Mutating a minibinder against a Bacteroidota DNA primase

The target is a DNA primase from Bacteroidota, and the sequence used here may be just one domain of it.

Target sequence: MSAVQKPRVIKNYEKLDEETIQGIKLAYPEGFSQHLIRFRDVDGRLNSGLPFETDEKYYFIRMTKSEALLIIDDDDDYDDDGNLLDEARETYEDNLDVDEDDADIADADLLDPDDVGLEEE

The site consists mostly of strands and nearby loops, where aromatic and aliphatic side chains lie among arginines. The binder, 65 residues long, meets it with two helices.

Starting binder: SEEDEEYREDLRYVKNMLRYFRRELRKAEAAGDEEEAAEYRRYINWFEILERQLEQELAERRRRQ

All structures and effects on binding described here are inferred by computation, not observed in experiments. Each round mutates the parent, meaning the best design so far. Target residues are always marked as such, and all others belong to the binder.

1. N16 in helix 1 grazes target F39 and V42, while Y43 in helix 2 rests on target I37 and L111. What do N16I and Y43H do together? Result: Predicted binding is about the same, and the parent stays. I16 lies against target F39 and D41, H43 keeps target I37 but not L111, and Y13 gains target I10. The gains and the loss may cancel, or may each matter little.

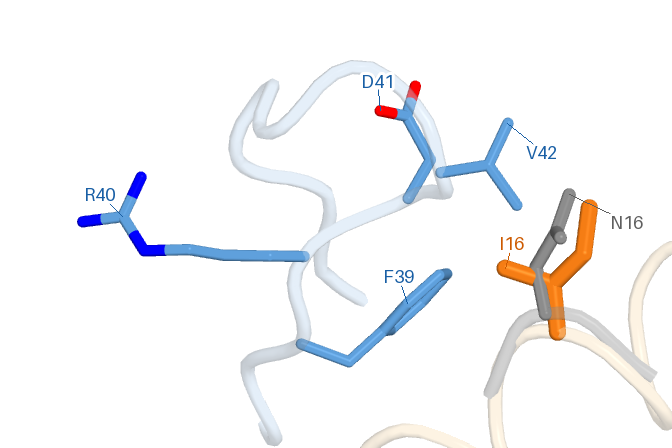
N16I, with the old side chain in gray, the new one in orange, and target F39, R40, D41 and V42 in blue. Each close-up shows one of several predicted models, with close polar atoms joined by dashes; the text goes by what most predictions agree on, which may be fewer bonds.

2. Q53 in helix 2 touches target P7 and hydrogen-bonds to the backbone of target R8. How does Q53Y fare? Result: The variant is far less likely to bind, by the model, and is dropped. It has no reliable placement on the target. A bulky tyrosine probably cannot reproduce the hydrogen bond that glutamine's flexible amide makes.

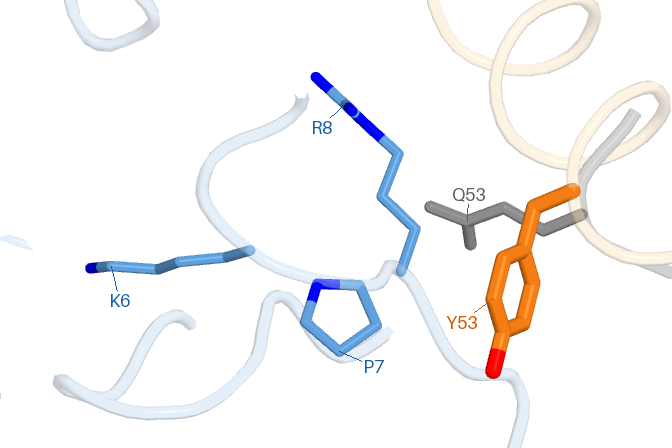
Q53Y beside target K6, P7 and R8.

3. F21 in helix 1 sits against target I37 and F39, and I49 in helix 2 against target R8. What follows from F21R with I49R? Result: This is a far poorer predicted binder, and the parent is retained. The model cannot place it with confidence. One arginine would bring charge into a hydrophobic patch and the other would face a like charge, so either could be responsible.

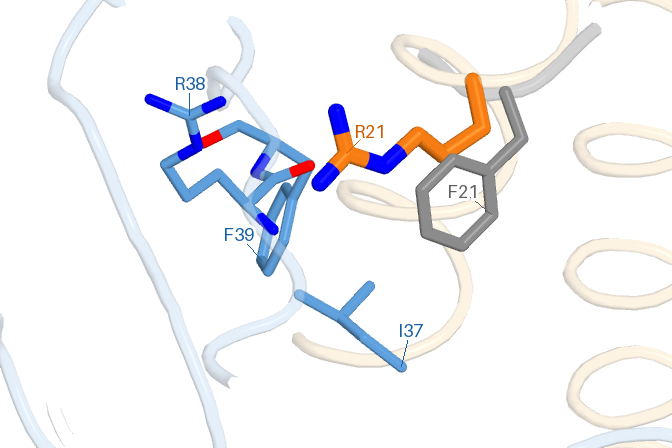
F21R, laid onto the parent's pose, with target I37, R38 and F39.

4. R19 in helix 1 contacts target V42, and L50 in helix 2 contacts target R8 and I10. What is the effect of R19Y with L50E? Result: By the model, binding is less likely, so neither mutation is kept. The new pose is too uncertain to read. Glutamate might pair with an arginine, but burying its charge beside target I10 is probably costly. R19Y may also contribute.

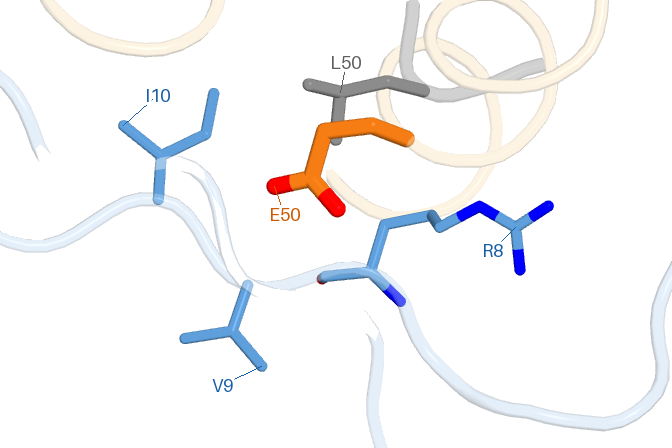
L50E near target R8, V9 and I10.

5. Y13 in helix 1 lies among target F39, N47, F60 and R62, and Y43 in helix 2 meets target I37 and L111. How does Y13L with Y43H compare with the parent? Result: It is a better predicted binder and becomes the parent, carrying both mutations forward. The pose shifts, with L13 against target I10, F39 and R62, and H43 against target I37. The smaller leucine may fit this hydrophobic surface more easily, though neither mutation is tested alone.

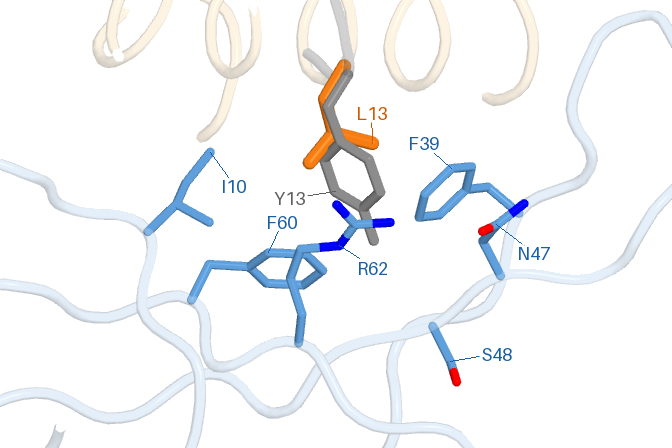
Y13L among target I10, F39, N47, S48, F60 and R62.

6. Y20 in helix 1 leans on target F39 and R40. What happens when Y20F removes its hydroxyl? Result: The prediction hardly moves, and the parent keeps Y20. F20 touches the same target residues, which suggests that the ring supplies the useful contact and the hydroxyl adds little.

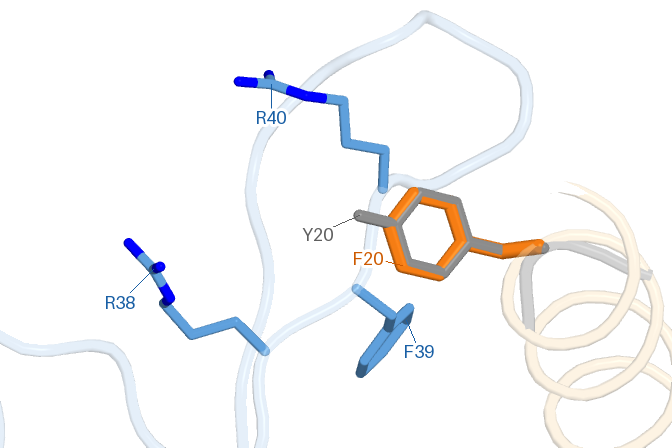
Y20F with target R38, F39 and R40, the parent laid onto the new pose.

7. In the current parent, R19 in helix 1 only brushes target V42. What does reversing its charge with R19E do? Result: The variant is about as likely to bind, by the model, and is not adopted. E19 makes no lasting contact with the target. This position seems peripheral enough to accept either charge.

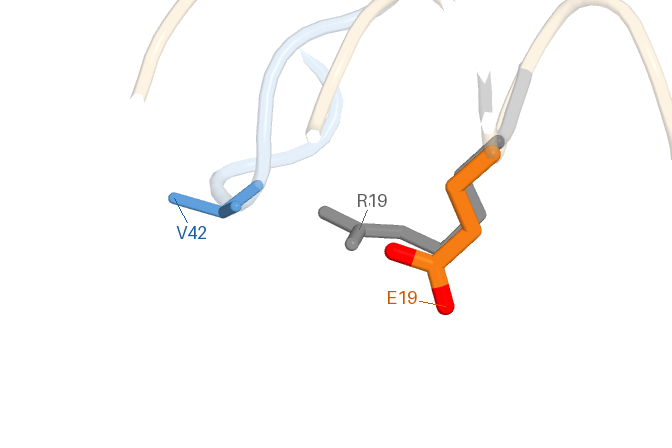
R19E and target V42.

8. In helix 2, F47 meets target F60 and I49 meets target R8. How does the pair F47N and I49V perform? Result: The model rates binding as far less likely, and both mutations are discarded. No dependable pose emerges. Replacing an aromatic contact with a small polar amide is chemically more drastic than trimming isoleucine to valine, but this round cannot separate the two.

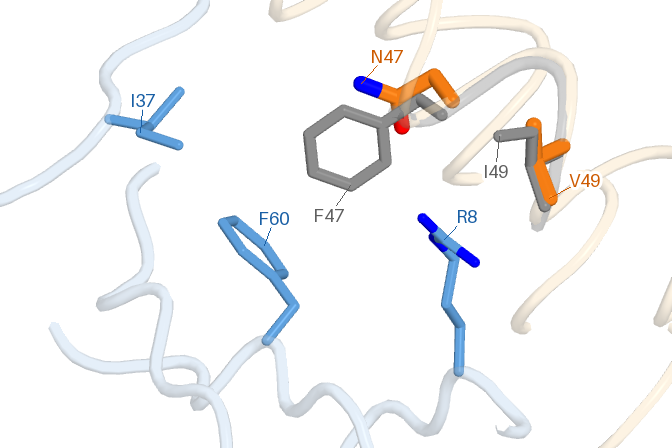
F47N and I49V, laid onto the parent's pose, with target R8, I37 and F60.

9. L50 in helix 2 nestles against target R8 and I10. What comes of L50Y? Result: A far poorer predicted binder emerges, so L50 stays. Its position on the target is uncertain. A likely explanation is that the space suits a branched leucine but cannot accommodate a long, rigid ring.

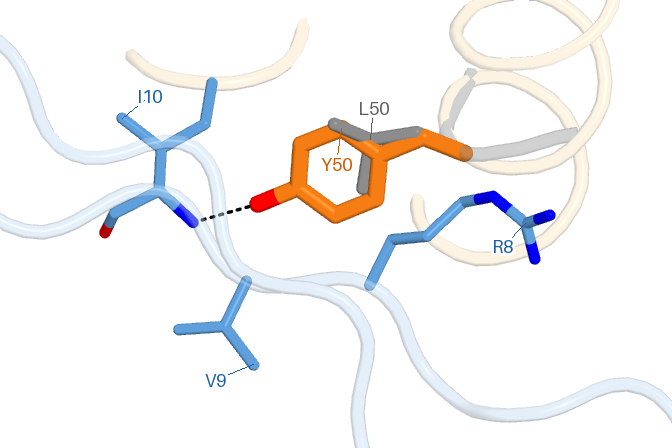
L50Y next to target R8, V9 and I10.

10. M17 in helix 1 lies against target F39 and F60. How does M17E change the prediction? Result: Binding becomes far less likely, by the model, and the parent is unchanged. There is no trustworthy pose to inspect. Glutamate would probably have to shed water beside these phenylalanines, which offer nothing to balance its charge.

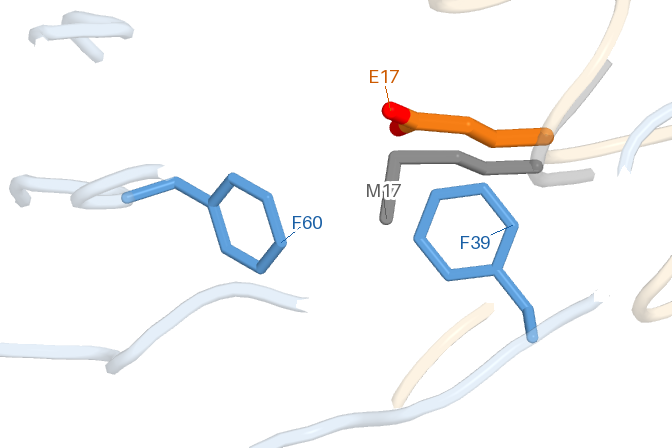
M17E beside target F39 and F60.

11. In helix 2, W46 spans target R8, Y58, Y59 and F60, and F47 also touches target F60. What do W46M and F47I do? Result: They make a far poorer predicted binder and are not kept. The model finds no convincing placement. Both replacements are hydrophobic, so the size or flat shape of at least one original ring appears to matter.

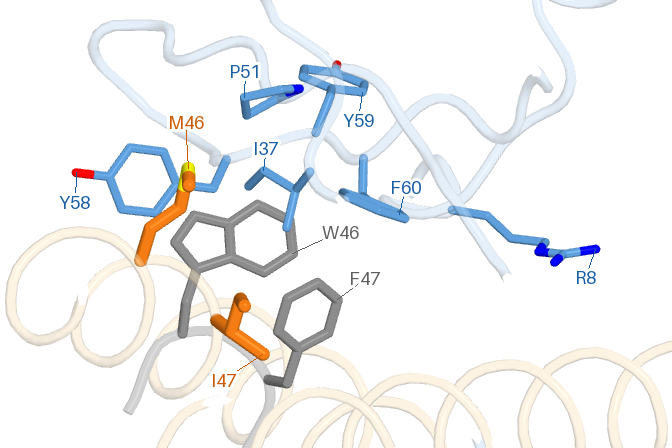
W46M and F47I with target R8, I37, P51, Y58, Y59 and F60.

12. Again in helix 2, F47 adjoins target F60, and L50 adjoins target R8 and I10. What is the outcome of F47R with L50M? Result: By the model, the variant is far less likely to bind, and the parent stands. Its contacts cannot be assigned reliably. Arginine may introduce charge where a nonpolar ring fits better, although losing leucine's shape could also hurt.

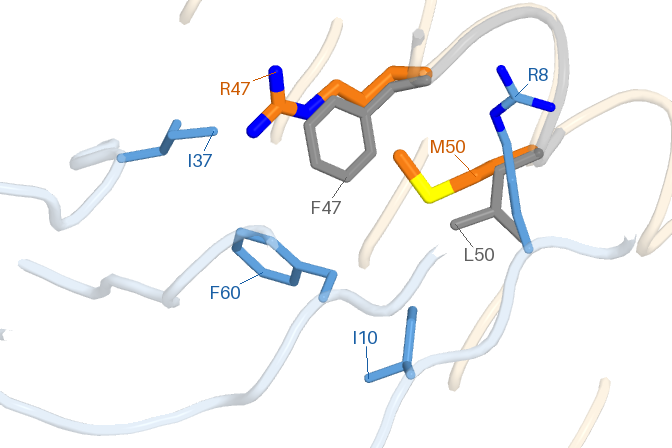
F47R and L50M, laid onto the parent's pose, with target R8, I10, I37 and F60.

13. M17 reaches from helix 1 to target F39 and F60. What happens when M17A shortens it to a methyl group? Result: The variant is a far better predicted binder and becomes the parent. A17 touches only target F39, and the pose shifts so that L13 gains target N47 and R19 settles against target V42. A small, uncharged side chain may let the helix seat more comfortably, without methionine's bulk or glutamate's charge.

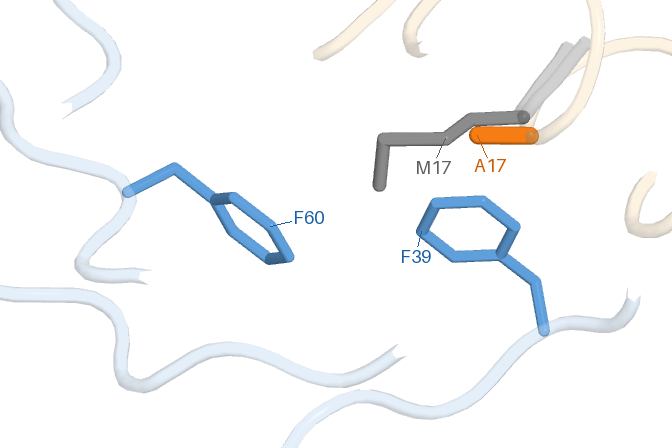
M17A beside target F39 and F60.

14. N16 in helix 1 now contacts target D41. Q53 in helix 2 touches target P7 and R8 and hydrogen-bonds to the latter's backbone. How do N16L and Q53Y fare together? Result: The pair gives a far poorer predicted binder and is dropped. L16 still meets target D41, but Y53 keeps only target P7 and lacks the hydrogen bond. L13 also loses target I10, and R19 loses target V42. Given round 2, Q53Y is the likelier cause.

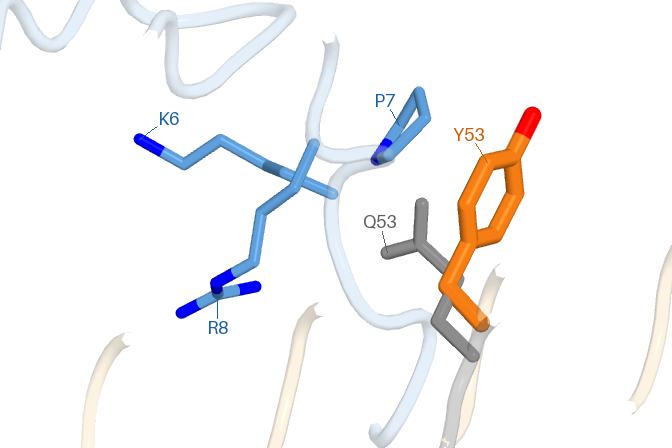
Q53Y near target K6, P7 and R8.

15. D33 sits in a binder loop and has no persistent contact with the target. What does D33A do? Result: Predicted binding is essentially unchanged, and D33 is retained. A33 does not engage the target either, which probably explains why removing the charge matters so little.

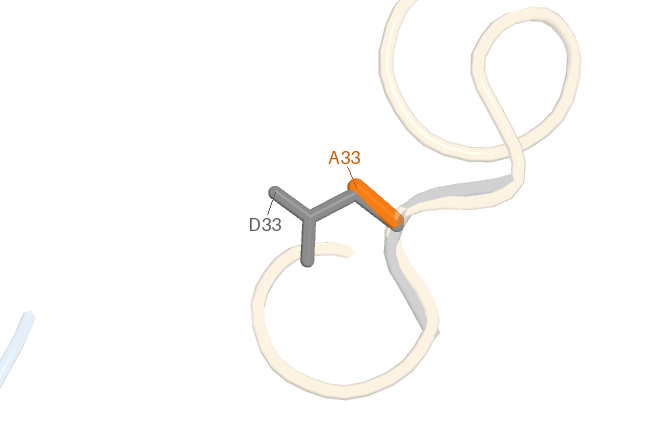
D33A, with the parent laid onto the new pose and no target residue close enough to draw.

16. In helix 2, E39 has no regular partner on the target, while I49 rests on target R8. What follows from E39M with I49V? Result: The model finds binding about equally likely, so the parent stays. M39 skims target D112, V49 keeps target R8, and H43 and W46 both gain target L111, yet the added contacts bring no clear benefit. Valine's acceptance here points toward F47N as the problem in round 8, although the parents differ.

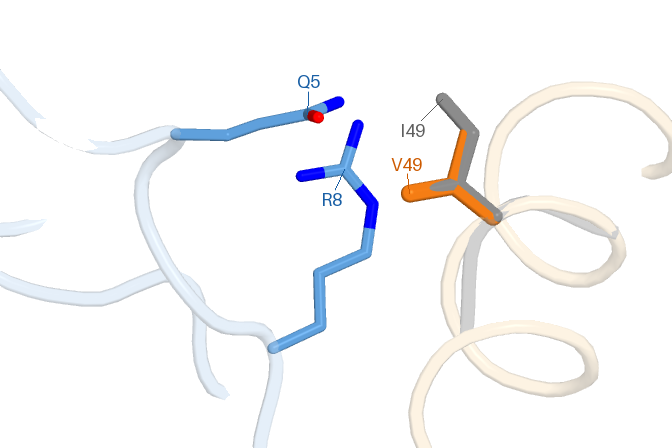
I49V with target Q5 and R8, the parent laid onto the new pose.

17. Q53 in helix 2 lies against target P7 and R8, with its hydrogen bond to the target R8 backbone. What is the effect of Q53V? Result: The variant is far less likely to bind, by the model, and is set aside. V53 only grazes target K6 and V9, and the binder shifts. W46, I49 and L50 all lose target R8, while L13 gains target F60, W46 gains target P51 and F47 gains target F39. Valine's side chain cannot hydrogen-bond, so this result, like those for tyrosine, suggests that glutamine anchors helix 2.

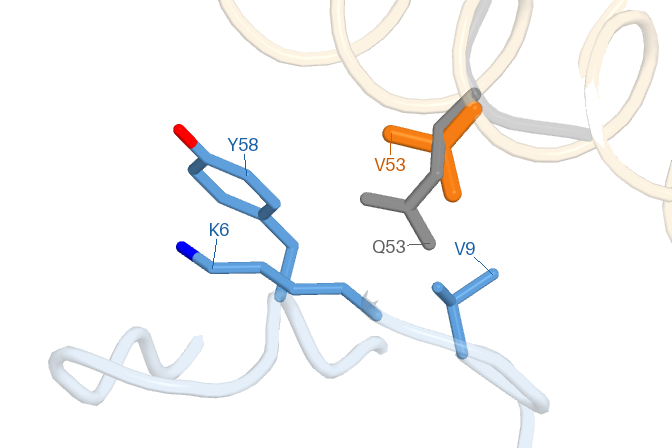
Q53V with target K6, V9 and Y58, the parent laid onto the new pose.

The best design overall comes from round 13 and carries Y13L, M17A and Y43H. It is a far better predicted binder than the start, and its interface is modelled with confidence.

Final binder: SEEDEEYREDLRLVKNALRYFRRELRKAEAAGDEEEAAEYRRHINWFEILERQLEQELAERRRRQ

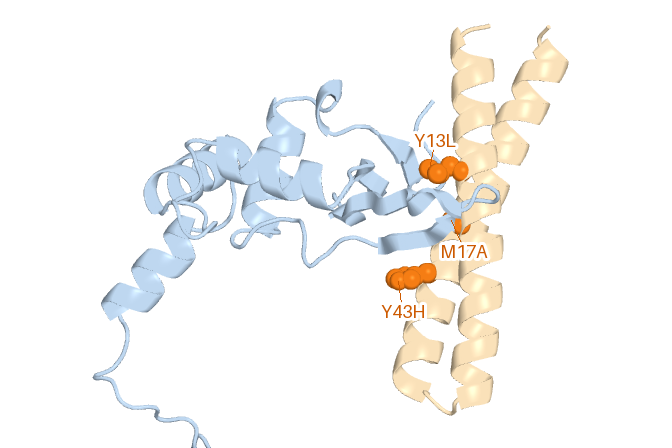
The whole final complex, with the target in pale blue, the binder in pale orange and the side chains that differ from the start as orange spheres.

On helix 1, the predictions favor compact nonpolar side chains facing target F39. Alanine at 17 is the clearest preference, with methionine far behind and glutamate poorer still. Leucine at 13 also reaches target I10, although its gain comes jointly with histidine at 43 in helix 2. The rings of Y20 and F21 cover target I37, F39 and R40 between them, and phenylalanine serves about as well at 20.

On helix 2, they favor aromatic W46 and F47 around target F60, leucine at 50 against target R8 and I10, isoleucine or valine at 49, and glutamine at 53 for its hydrogen bond to the target backbone. Binder positions 19, 33 and 39 appear to matter less. The predictions argue against charge at 17, a bulky ring at 50, and tyrosine or valine at 53. Less certainly, because the evidence comes from paired mutations, they also discourage removing the rings at 21, 46 and 47 or placing charge at 49 and 50.